Mutating a nanobody against DhaM

The target is DhaM, the phosphoryl donor subunit of dihydroxyacetone kinase from Macrococcus armenti; the sequence used may be a single domain of it. The site is a mostly helical surface where hydrophobic side chains lie among polar and charged ones.

Target sequence: MEILIVSHSEDVAKGTKVLLEQMAKDVVVKTTGGINGEIGTSIDDIIEMFDSVEGEAICFYDIGSSKMNIEMALEMNDYSNIHIAHYPVLEGAFLASVESILGKNTDEIFESLAQNFKEKIK

The binder is a nanobody of 120 residues, with this starting sequence: QVQLQESGGGLVQPGGSLRLSCAASGSSFSILASGWYRQTPGNQRELVATILFTGLAAYADSLKGRFTISRENAENTVYLQMNSLKPEDTAIYYCKYDVRLGDGTLEDYWGQGTQVTVSS

Numbering runs sequentially along each chain and follows no antibody scheme. All complexes here are modelled, and all binding outcomes are predictions drawn from them, with nothing measured.

At the start, the binder's CDR1 loop meets target L19 and M23, CDR2 covers the area around target E91, F94 and V98, and CDR3 lies by target Q22. Each candidate is made from the working design, the best so far, and compared with it. Mutated positions always belong to the binder.

Candidate 1. Is the variant with L to Y at position 56 predicted to be the better binder? Prediction: No, it is predicted to be far worse, and the starting design stays. In CDR2, L56 rests against target E91, F94, N116 and F117. The tyrosine variant has no reliable modelled pose, so its contacts are unknown. A rigid ring with a polar tip may fit poorly where leucine sits.

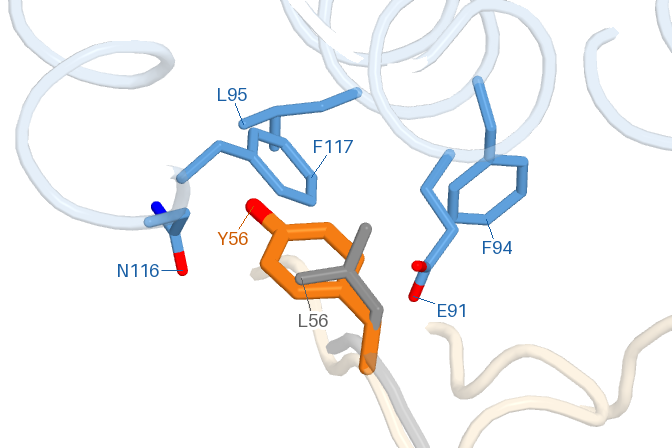
L to Y at position 56, laid onto the earlier design's pose, with the old side chain gray, the new one orange and target E91, F94, L95, N116 and F117 blue. Throughout, dashed lines are the polar contacts of just the one model drawn; the text follows the consensus of the predictions, so the two can differ.

Candidate 2. Should T to V at position 50, together with L to V at position 52, be avoided? Prediction: Yes, computed binding drops sharply, and neither mutation is kept. In CDR2, T50 touches target V98, while L52 lies against target M23, E91 and F94. The variant cannot be placed with confidence. Valine removes a hydroxyl at 50 and shortens the reach at 52, and either could be responsible.

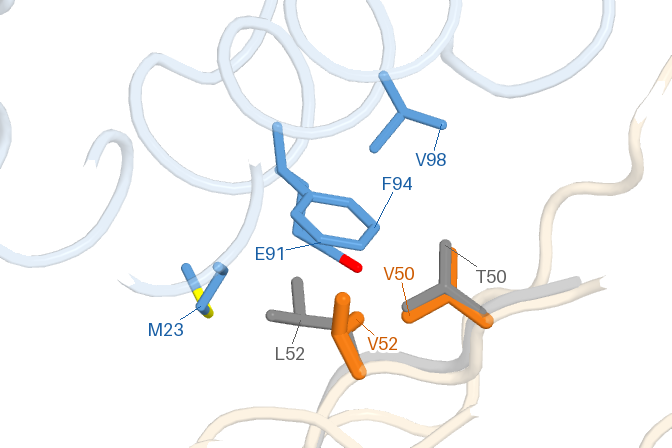
T to V at position 50 and L to V at position 52, laid onto the earlier design's pose, with target M23, E91, F94 and V98.

Candidate 3. Does the variant with I to T at position 31 bind the target more tightly than the working design? Prediction: No, expected binding is essentially unchanged, and I31 stays. Neither residue keeps a consistent hold on the target from this CDR1 position, which probably explains why a smaller, more polar side chain matters little.

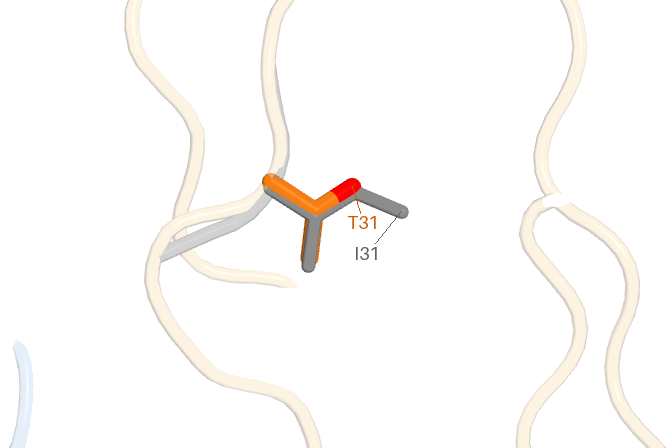
I to T at position 31, with no target residue near enough to draw.

Candidate 4. Does L to H at position 56 favour binding or disfavour it? Prediction: It strongly disfavours modelled binding and is dropped. Leucine's fit against target E91, F94, N116 and F117 gives way to an uncertain pose. Histidine, like tyrosine, is flat and more polar than leucine, so the two results suggest that this spot prefers an aliphatic side chain.

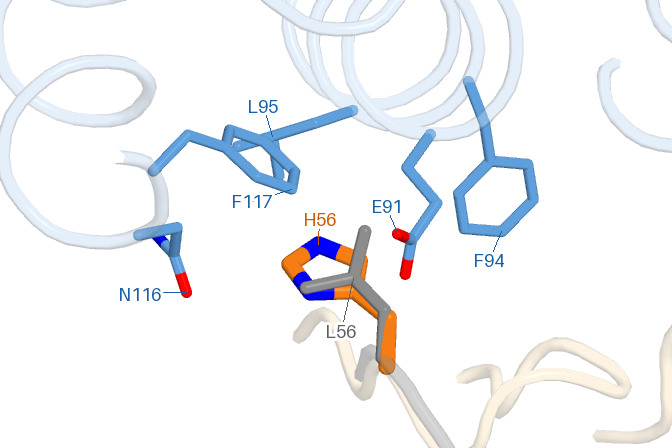
L to H at position 56, laid onto the earlier design's pose, with target E91, F94, L95, N116 and F117.

Candidate 5. Is the variant with L to A at position 106 predicted to be the better binder? Prediction: No, it is predicted to be much worse, so L106 remains. This CDR3 leucine leans on target L19 and Q22, and with alanine no dependable pose emerges. A lone methyl group probably covers too little of that surface.

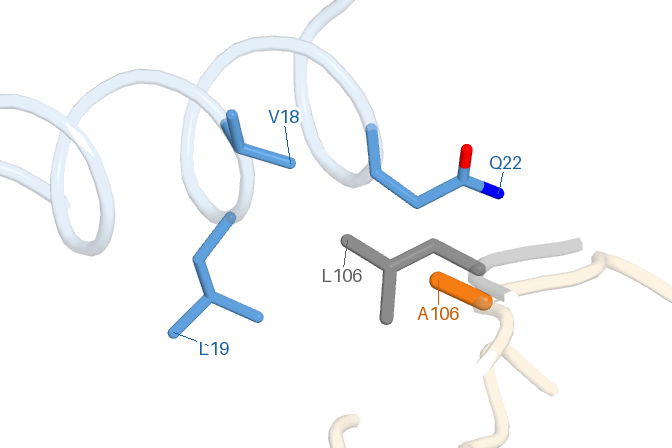
L to A at position 106, with target V18, L19 and Q22.

Candidate 6. Should E to L at position 107 be avoided? Prediction: No, it boosts predicted binding, and L107 enters the working design. Both glutamate and leucine only graze target Q22 from this CDR3 position. The mutation removes a negative charge, but the contacts do not explain the gain.

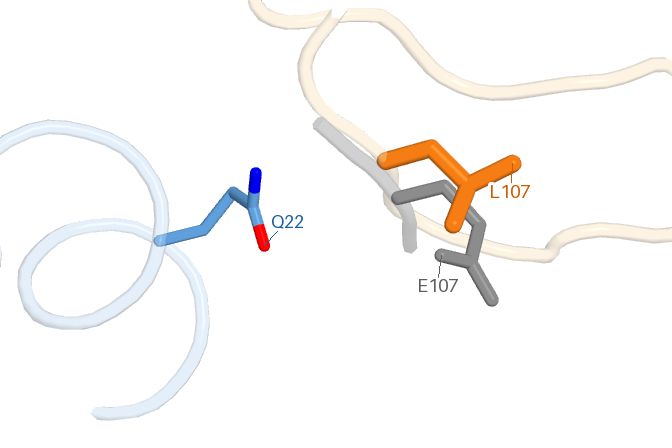
E to L at position 107, with target Q22.

Candidate 7. Does the variant with L to M at position 52 bind more tightly than the working design? Prediction: Yes, it is expected to bind more tightly, and M52 is carried forward. Methionine keeps leucine's contacts with target M23, E91 and F94 and also reaches target L90, although binder D98 loses touch with target M23. The longer, flexible chain may follow this largely hydrophobic surface more closely in the present design.

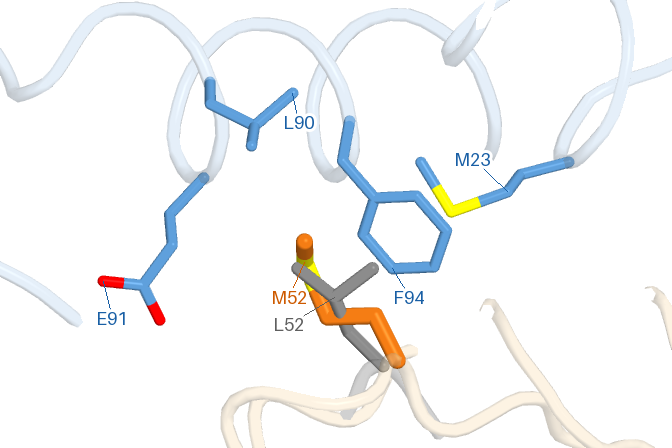
L to M at position 52, with target M23, L90, E91 and F94.

Candidate 8. Does D to H at position 98, combined with L to A at position 106, favour binding or disfavour it? Prediction: The pair heavily disfavours computed binding and is set aside. In CDR3, D98 lies against target Q22 and hydrogen bonds to it. Histidine bonds to that residue's backbone and rests on target M23 instead. A106 still touches target Q22, as leucine does, but binder F53 parts from target L90. Since A106 alone does badly in candidate 5, histidine's share of the loss is unclear.

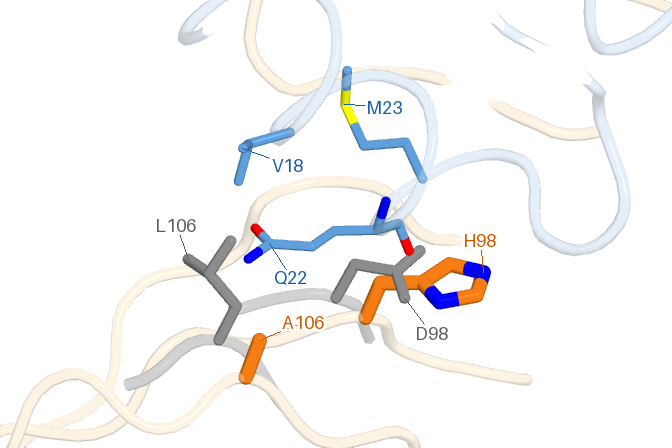
D to H at position 98 and L to A at position 106, with target V18, Q22 and M23.

Candidate 9. Is the variant with T to R at position 50 and A to M at position 58 predicted to be the better binder? Prediction: No, it is predicted to be far worse and is discarded. The small CDR2 residues T50 and A58 both touch target V98, whereas the variant has no trustworthy pose. Long side chains may crowd this spot, and arginine would bring charge to a nonpolar patch, but the effects cannot be separated.

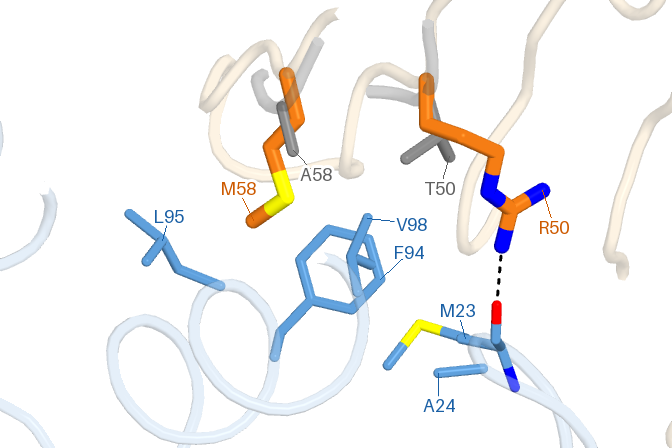
T to R at position 50 and A to M at position 58, with target M23, A24, F94, L95 and V98.

Candidate 10. Should A to S at position 33, together with A to V at position 58, be avoided? Prediction: No, modelled binding improves, and both join the working design. In CDR1, S33 touches target M23 just as alanine does. V58 extends alanine's contact with target V98 to F94, L95 and E99. Nearby, binder T50 now meets target F94, and binder L56 meets target L95. Modest branched bulk plausibly fills space along the helix, though neither mutation is tested alone.

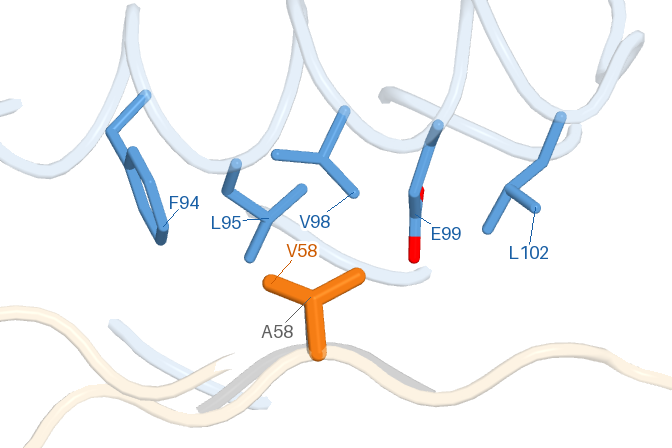
A to V at position 58, with target F94, L95, V98, E99 and L102.

Candidate 11. Does the variant with F to L at position 53 and D to L at position 108 bind more tightly than the working design? Prediction: No, expected binding is much weaker, and neither is retained. F53 in CDR2 sits against target L90, while D108 in CDR3 only brushes target Q22 and K25. The variant's placement is uncertain. Losing a negative charge near that lysine could matter, as could losing the aromatic ring.

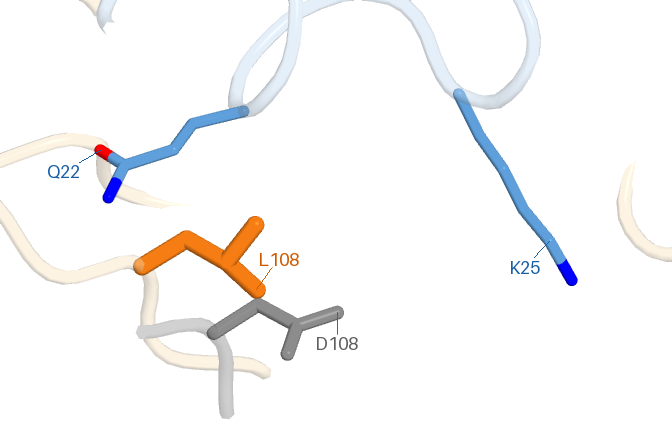
D to L at position 108, with target Q22 and K25.

Candidate 12. Does F to Q at position 53 favour binding or disfavour it? Prediction: Neither, it seems; computed binding is about the same, and F53 stays. Glutamine gives up the contact with target L90 and finds no lasting replacement, while binder D98 regains target M23. The ring therefore looks dispensable. That casts suspicion on position 108 in candidate 11, although leucine at 53 need not behave like glutamine.

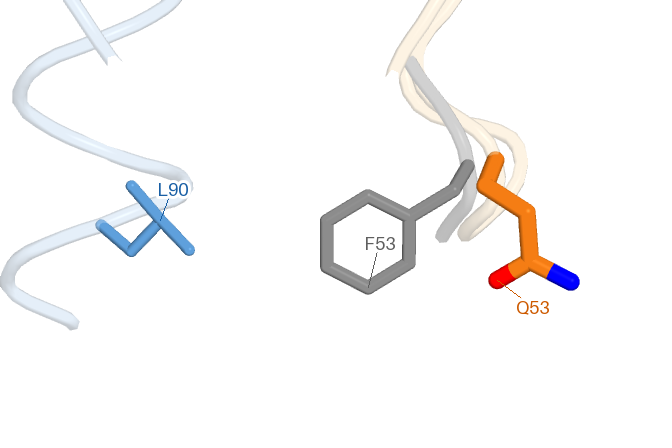
F to Q at position 53, with target L90.

Candidate 13. Is the variant with D to F at position 98 predicted to be the better binder? Prediction: No, it is predicted to be far worse, and D98 is kept. Phenylalanine spreads over target L19, Q22 and M23 but cannot make aspartate's hydrogen bond to Q22. Binder L32 also loses target L19 and M23, and binder M52 loses target M23. The ring seems to gain its contacts at its neighbours' expense.

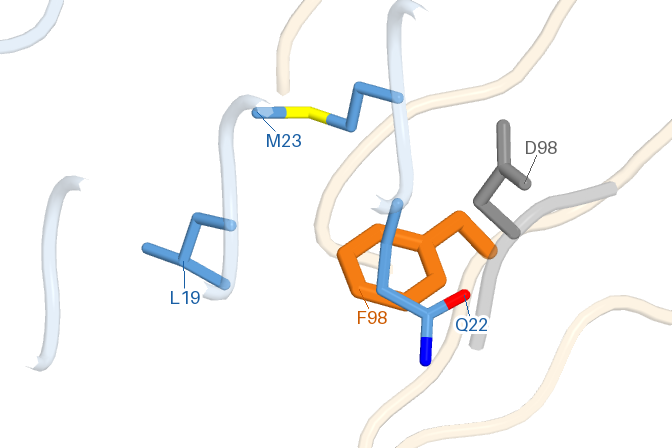
D to F at position 98, with target L19, Q22 and M23.

Candidate 14. Should I to V at position 31, together with M to L at position 52, be avoided? Prediction: Not necessarily; the pair is predicted to be neutral, and the working design is unchanged. Position 31 still has no stable contact. L52 keeps target M23, E91 and F94 but gives up L90, while binder D98 regains target M23. Methionine's advantage in candidate 7 may depend on the surrounding residues, or V31 may offset its loss.

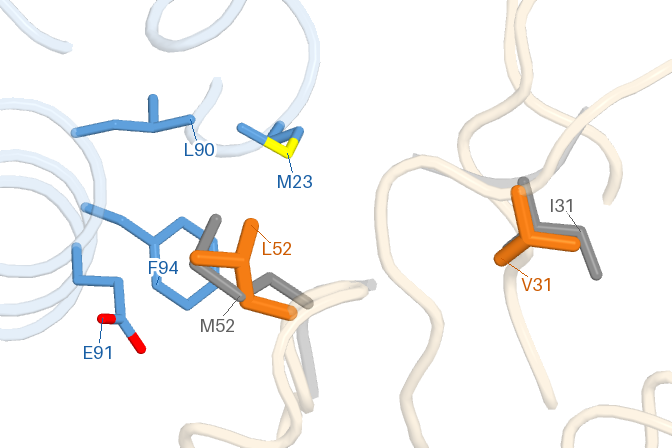
I to V at position 31 and M to L at position 52, with target M23, L90, E91 and F94.

Candidate 15. Does the variant with D to R at position 98 bind more tightly than the working design? Prediction: No, modelled binding is far weaker, and the mutation is dropped. In place of aspartate's hold on target Q22, arginine bonds to that residue's backbone and lies against target M23 and K25, bringing positive charges together. Binder L32 shifts from target L19 to Q22, binder F53 shifts from target L90 to M23, and binder S33 loses target M23. Repulsion probably contributes, but the feature shared with histidine and phenylalanine is extra bulk without the negative charge.

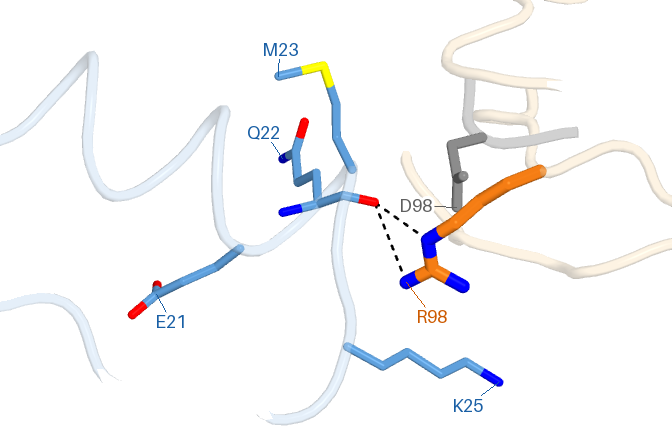
D to R at position 98, with target E21, Q22, M23 and K25.

Candidate 16. Does L to F at position 32 favour binding or disfavour it? Prediction: It disfavours predicted binding, so L32 stays. Either side chain reaches target L19 and M23 from CDR1. With phenylalanine, however, binder M52 loses target M23, and target Q22 loses both its hydrogen bond with binder D98 and its contact with binder L106. The larger ring appears to disturb the fit of the other loops.

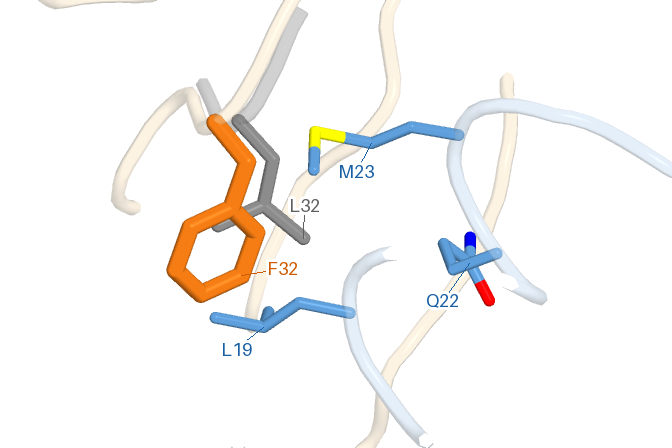
L to F at position 32, with target L19, Q22 and M23.

The best design overall is candidate 10: QVQLQESGGGLVQPGGSLRLSCAASGSSFSILSSGWYRQTPGNQRELVATIMFTGLAVYADSLKGRFTISRENAENTVYLQMNSLKPEDTAIYYCKYDVRLGDGTLLDYWGQGTQVTVSS

It carries A to S at position 33, L to M at position 52, A to V at position 58 and E to L at position 107. It is predicted to bind far better than the starting design, and its interface is modelled with confidence.

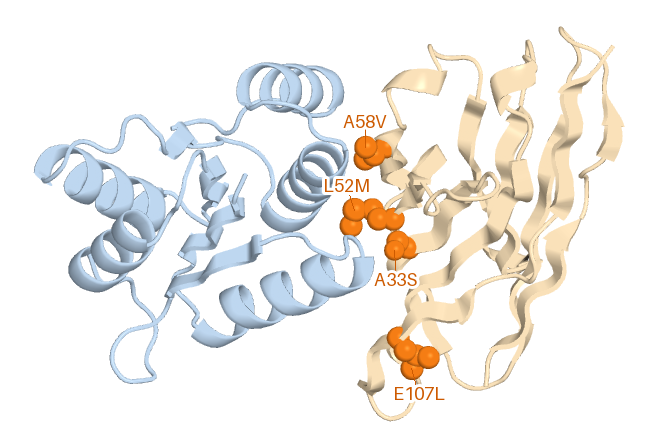
The whole final complex, with the target pale blue, the binder pale orange and the side chains that differ from the start as orange spheres.

Against the helix bearing target F94, L95 and V98, the predictions favour moderately sized nonpolar side chains in CDR2: leucine at 56, methionine or leucine at 52, and valine at 58, tested only alongside serine at 33. Binder T50 adds a compact contact there, and binder T54 hydrogen bonds to target E91. In the framework, L47 meets target L102 and D61 forms a salt bridge with target K104, though it also lies near the like-charged target E108. Positions 47, 54 and 61 are untested.

Around target L19, Q22 and M23, the predictions favour leucine at binder positions 32 and 106 and a small, hydrogen-bonding aspartate at 98. They also prefer leucine to glutamate at 107, which makes a backbone hydrogen bond with target Q22 in the final model. Binder positions 31 and 53 appear more forgiving.

The predictions argue against tyrosine or histidine at 56, phenylalanine at 32, bulky residues at 98 and alanine at 106. They also disfavour the pairs V50 with V52, R50 with M58, and L53 with L108. Overall, they favour a binder that covers the hydrophobic surface closely while leaving room for neighbouring side chains and keeping aspartate's hydrogen bond to target Q22.